Side-chain replacements in a nanobody against a Flavobacterium response regulator receiver domain-containing protein

Target sequence: MQTNASILLIEDNLIDQLITTKLLKKTFENFHYHVVNDGKEGMDWLNAINYNSIEHLIILLDIKMPGMDGFEFLNNYDALSEELKNKTEIYMLSSTLDPNDLKKANENTYVKKLFNKPLSVDQFVEIIMH

Starting nanobody (VHH) sequence: QVQLVESGGGLVQAGGSLRLSCAASRRTSGIYAMAWFRQAPGKEREFVAKIRLLFGITTYGDSVKGRFTISRDKGKNTVYLQMDSLKPEDTAVYYCAAEQHAYISNSPELYRYWGQGTQVTVSS

Predicted structure:
Amino acid sequence: MQTNASILLIEDNLIDQLITTKLLKKTFENFHYHVVNDGKEGMDWLNAINYNSIEHLIILLDIKMPGMDGFEFLNNYDALSEELKNKTEIYMLSSTLDPNDLKKANENTYVKKLFNKPLSVDQFVEIIMH
Amino acid sequence: QVQLVESGGGLVQAGGSLRLSCAASRRTSGIYAMAWFRQAPGKEREFVAKIRLLFGITTYGDSVKGRFTISRDKGKNTVYLQMDSLKPEDTAVYYCAAEQHAYISNSPELYRYWGQGTQVTVSS
């Protein structure tokens, strides 16, 4: 099943940006891709978009970033409208499976799942399509 | 924190139809999936149907596939279970459930929030 969706990738590492988008575009060719370099740019993007033009939003959120990191982003995200949140699912990305980060992600009601990088497309497809 | 309220249960003759509703509280914007389970006397709780918030993807238990349809109001935390071609074997208490984290399994143990249940009785 293929539906219209947008992906916002919040990732500071340029190589990881390329790897993640290339992997996803191969499977989800019809999605709209947006890439930003940190949590603040992610928040700026969310505050600037026309929510009526987006049917579904998937946020891929790196944990470790300079400035506003992934968990700080989630704190700011909490203040956004319920209309946006009802269209949105957030998945966190990590280079390591730090037990503290796993615990924090699992305790956050906005985080659907934490994935290890590089992103497993098969696992991601099963999670978002099931 | 999430409150689920079912409605629409009742008595119906075999071959008939019923529509169940489940309303979640408005503070459930992070819901990943909502599902229906059922339990007949002396049996384990059985998966009936699931709907995902994102994309509206639906999954059905084998015993109800083709007869039951799960749906939701767009932009709301209310789901429906349309039950057609009902059989006496469908007699059970039907429970609404919700979960905020992503799971692949349809096991009841993976659902954190449950409604009180609504009785559906199908007479032969």

The site spanned the target's helical stretch from Asp78 to Lys87, strand residues including His56, Ile58 and Glu89, the segment from Ala105 to Lys113, and the C-terminus from Glu126 to His130. All three of the binder's CDR loops reached it. Residues are numbered sequentially along each chain.

Every structure and binding outcome here was computed, not measured. Each mutant was made from and compared with the template, meaning the best design up to that point.

1. R52L/A102N came out far behind in the prediction. In the template, CDR2 Arg52 formed a salt bridge with target Glu89 and hydrogen-bonded to the backbone of target Ile128, while CDR3 Ala102 paired its backbone with that of target Lys112. The mutant could not be placed reliably, so its contacts were unknown. Leucine cannot form a salt bridge, which may have mattered, but neither replacement was tested alone.

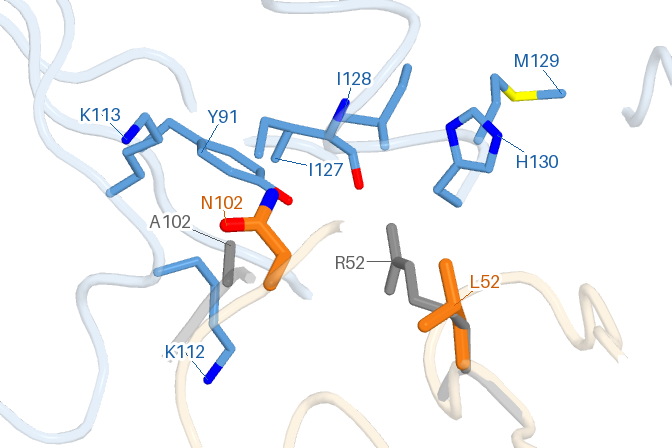
R52L/A102N laid onto the template's pose, with old side chains gray, new ones orange, and target residues including Tyr91, Lys112 and Ile128 blue. Each close-up shows one of several predicted models, with close polar atoms joined by dashes; the text follows the consensus of the predictions, so the two can differ.

2. L53R/I104H finished far ahead in the prediction and became the template. CDR2 Leu53 had made no lasting contact, whereas arginine hydrogen-bonded to the backbone of target Asn86 and Thr88, despite the nearby positive charge of target Lys112. In CDR3, Ile104 had rested against target Glu126; histidine kept that contact, added a hydrogen bond to it and reached target His130. The new polar contacts probably helped, though the credit could not be divided between the replacements.

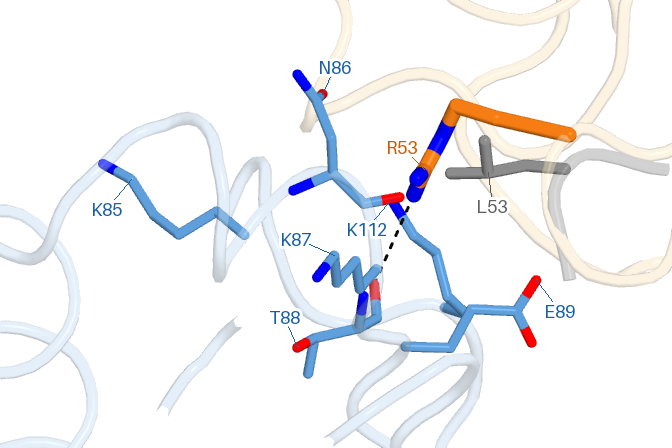
L53R beside target Asn86, Thr88 and Lys112.

3. L54H fell far behind in the prediction. CDR2 Leu54 had lain against target His56, Lys87 and Glu89. Histidine lost the His56 contact and bonded to the backbone of target Asn86, while binder Arg53 exchanged its hydrogen bonds to the target backbone for one to the Asn86 side chain. The polar ring may have both fitted poorly and displaced its neighbour.

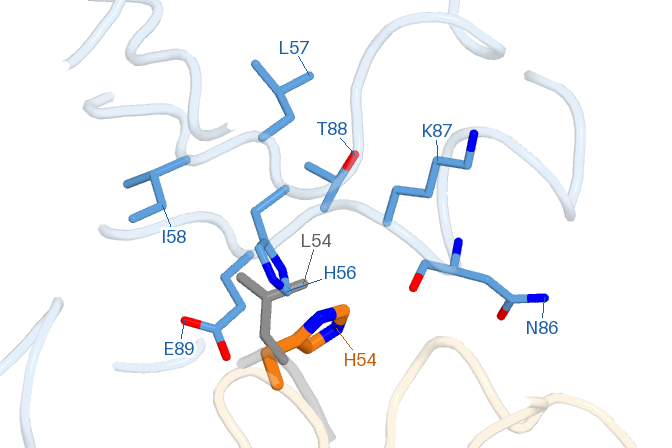
L54H among target His56, Asn86, Lys87 and Glu89.

4. With R52K/R53I, the design came out behind in the prediction. Binder Lys52 bonded to the target's C-terminal backbone but lacked the salt bridge to target Glu89, so keeping the charge did not preserve the interaction. Binder Ile53 made none of arginine's contacts with target Asn86 and Thr88. Either loss could have contributed.

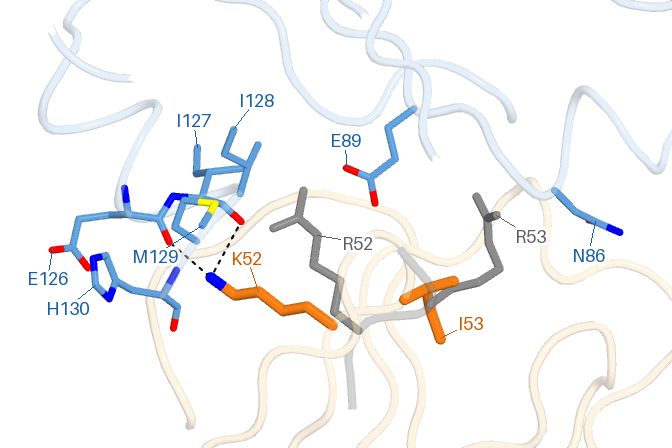
R52K/R53I with target Asn86, Glu89 and Glu126 through His130.

5. G30S moved ahead in the prediction and was carried forward. Like glycine, serine at this CDR1 position hydrogen-bonded through its backbone to target Lys112, and it also touched target Thr109. Elsewhere, binder Leu54 gained a backbone hydrogen bond to target His56, and binder Arg53 lost its bond to target Thr88. The added packing or a less flexible loop might explain the gain.

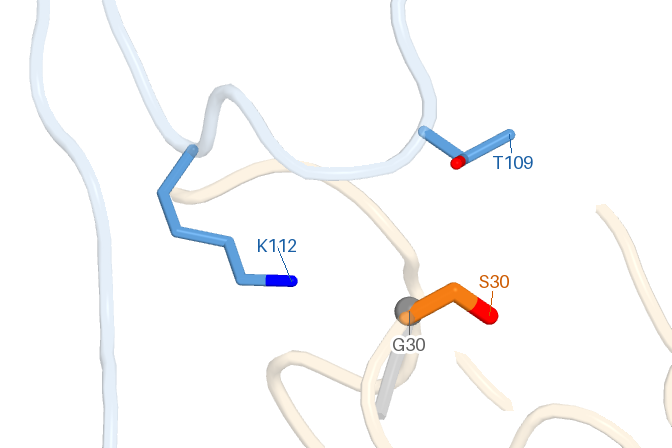
G30S next to target Thr109 and Lys112.

6. Q100V also came out ahead in the prediction, giving the next template. CDR3 Gln100 had leaned on target Thr109. Valine did the same and added a hydrogen bond from its backbone to target Lys112. A compact, beta-branched side chain restricts the backbone, and it may have held the loop in a shape suited to that bond.

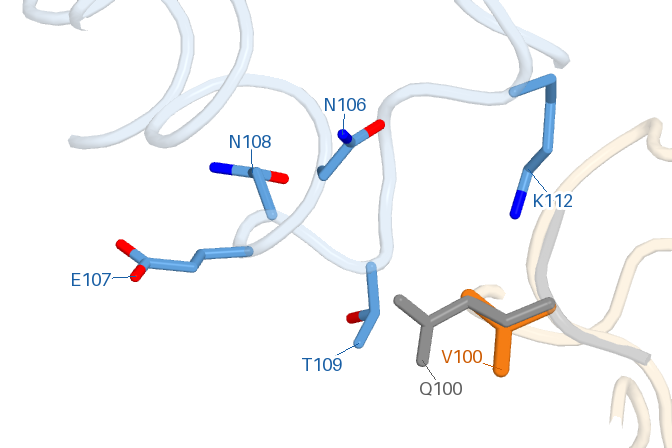
Q100V near target Asn106, Thr109 and Lys112.

7. R27H was level in the prediction, and the template stayed. CDR1 Arg27 had formed a salt bridge with target Asp78 and a hydrogen bond with target Tyr110, while histidine found no stable partner. Arginine had also sat near target Lys85, so relief of that repulsion perhaps offset the lost bonds.

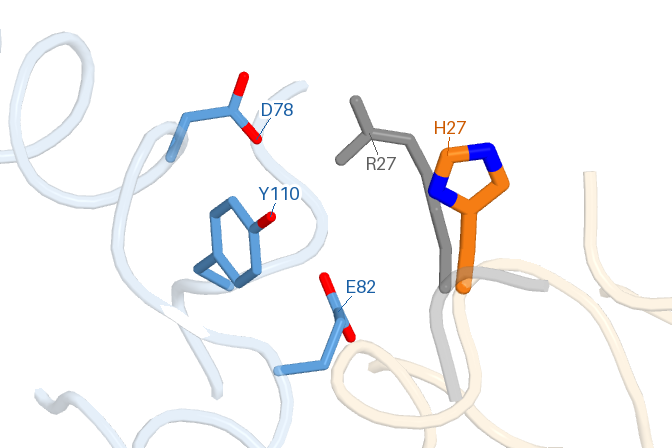
R27H with target Asp78, Glu82 and Tyr110.

8. A102S left the prediction essentially unchanged and was not kept. Serine preserved alanine's packing and backbone pairing with target Lys112, and its hydroxyl added a hydrogen bond to the same backbone. A hydroxyl gives up bonds to water on burial, which may have cancelled the benefit.

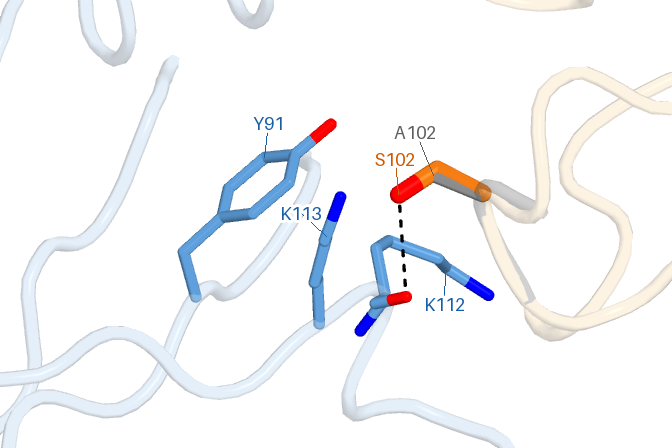
A102S beside target Tyr91, Lys112 and Lys113.

9. F55I/I57Y roughly tied with the template in the prediction and was set aside. CDR2 Phe55 had nestled against target His56, Ile58 and Ile128; isoleucine instead met target Met1, Met129 and His130. Binder Tyr57 kept the contact with target His130 but not Met129, and binder His104 moved from target Glu126 to Ile127. This region seemed to tolerate more than one packing arrangement.

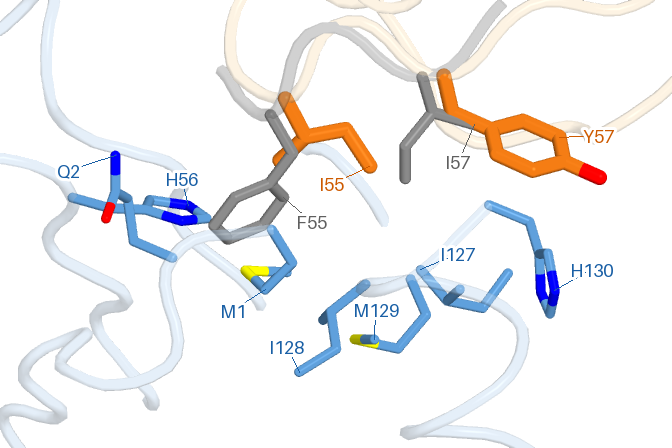
F55I/I57Y with target Met1, His56 and Ile127 through His130.

10. L54F came out behind in the prediction. Phenylalanine retained leucine's partners and also reached target Leu57, Ile58 and Thr88. However, binder Phe55 lost target Ile58, binder Arg52 came away from target His130, and binder His104 lost its hydrogen bond to target Glu126. Although new bonds to the target backbone appeared, the larger ring apparently gained its contacts at the expense of other binder residues.

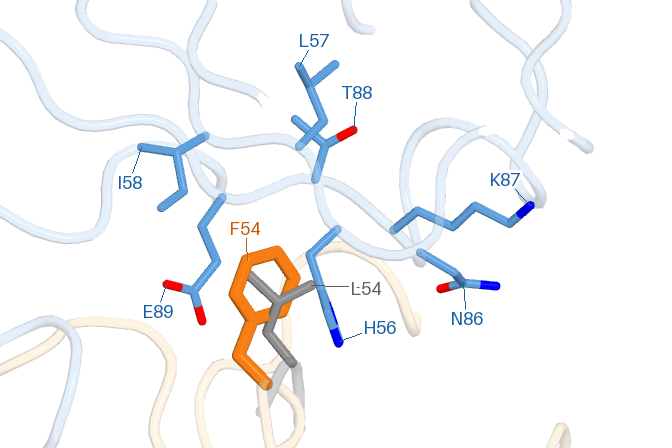
L54F among target His56, Ile58, Lys87 and Glu89.

11. A102N/Y113I also landed behind in the prediction. Binder Asn102 kept the backbone pairing with target Lys112 and added a hydrogen bond to target Tyr91. Binder Tyr113 had only grazed target Thr109, and isoleucine made no persistent contact. These contacts did not explain the decline. Both mutants carrying A102N fared poorly, which cast suspicion on asparagine without isolating it.

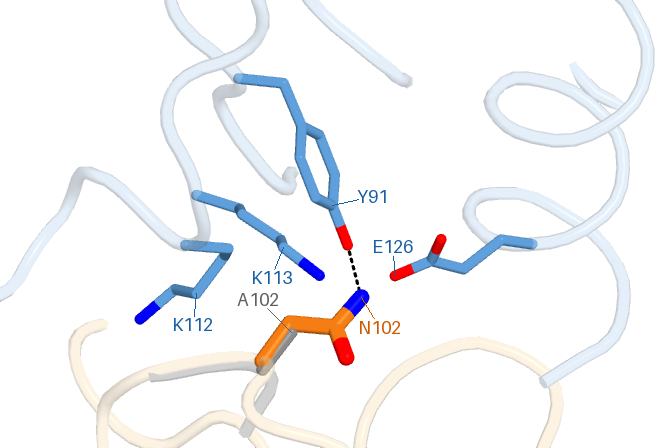
A102N near target Tyr91, Lys112 and Glu126.

12. Y113S made no real difference to the prediction and was not adopted. Serine gave up the faint contact with target Thr109, suggesting that this CDR3 tyrosine contributed little. Binder Arg27 also lost its bonds to target Asp78 and Tyr110, again without evident cost.

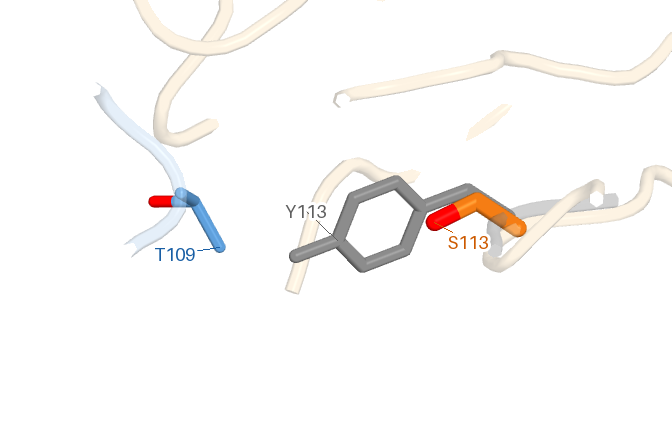
Y113S and target Thr109.

13. S30G came out about even in the prediction, so the template retained serine. Glycine lost the packing against target Thr109 but kept the backbone bond to target Lys112. This reversal did not undo the gain seen in mutant 5. Serine may have mattered less once binder Val100 was present, or its advantage may have been fragile.

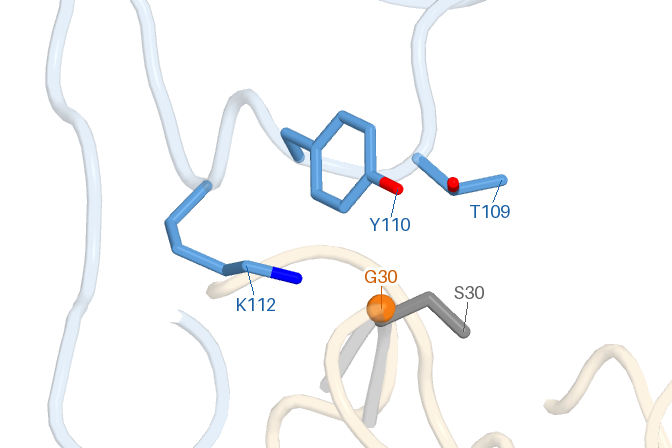
S30G beside target Thr109, Tyr110 and Lys112.

14. R112W ended neither ahead nor behind in the prediction and was dropped. Binder Arg112 in CDR3 had brushed target Asn106 and Thr109, and tryptophan settled against Thr109. Extra bulk at this apparently peripheral position brought no benefit.

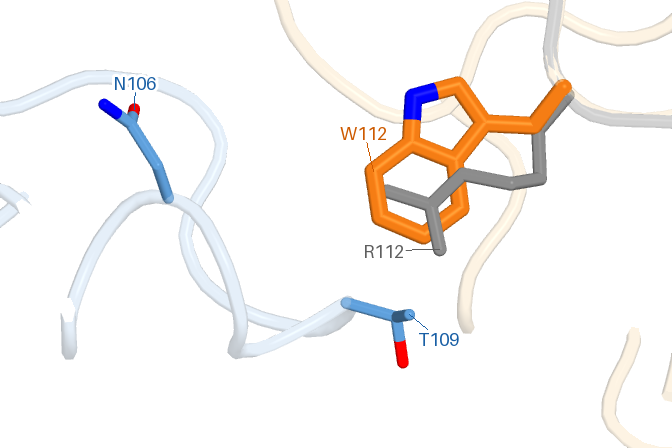
R112W near target Asn106 and Thr109.

15. H101F held level in the prediction, leaving the template in place. CDR3 His101 had hydrogen-bonded to the backbone of target Asn106 and Val111. Phenylalanine lost those bonds but lay across target Asn106, Asn108 and Thr109, so broader packing plausibly compensated.

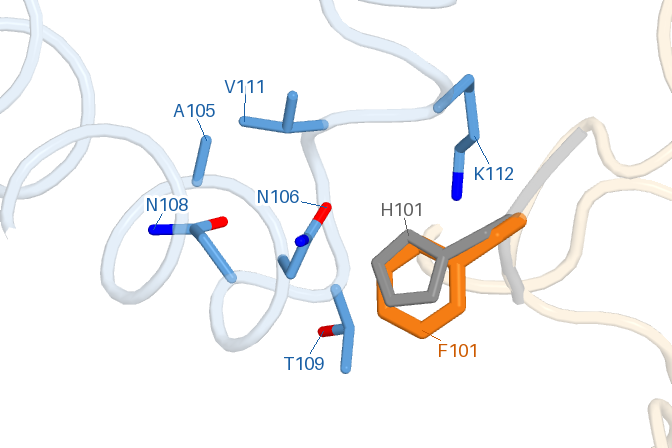
H101F with target Asn106, Asn108, Thr109 and Val111.

The best design overall was mutant 6, which carried G30S/L53R/Q100V/I104H. It came out far ahead of the starting nanobody in the prediction, and its interface was modelled with confidence.

Final sequence: QVQLVESGGGLVQAGGSLRLSCAASRRTSSIYAMAWFRQAPGKEREFVAKIRRLFGITTYGDSVKGRFTISRDKGKNTVYLQMDSLKPEDTAVYYCAAEVHAYHSNSPELYRYWGQGTQVTVSS

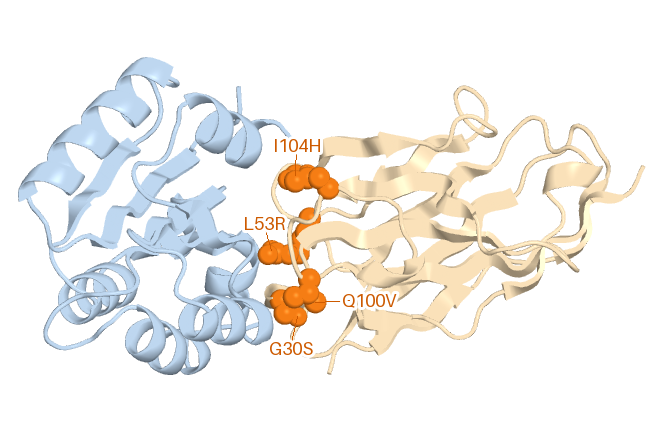
The final complex, with the target pale blue, the binder pale orange, and side chains that differ from the start as orange spheres.

Against this target, the predictions favored a CDR2 with Arg52 paired to target Glu89, Arg53 bonded to the target backbone around Asn86, and a medium-sized aliphatic Leu54 against target His56 and Lys87. In CDR3 they favored a compact Val100 by target Thr109, a small alanine or serine at 102 pairing with the backbone of target Lys112, and a hydrogen-bonding His104 by target Glu126, although His104 was only introduced together with Arg53. In CDR1, serine or glycine at 30 supplied a further backbone bond to target Lys112.

Binder positions 27, 101, 112 and 113, and the pair 55 and 57, tolerated change without gain. The predictions argued against histidine or phenylalanine at binder position 54, against giving up the CDR2 arginines and, less certainly, against asparagine at 102. Added contacts alone did not reliably improve predicted binding, especially when existing ones were displaced.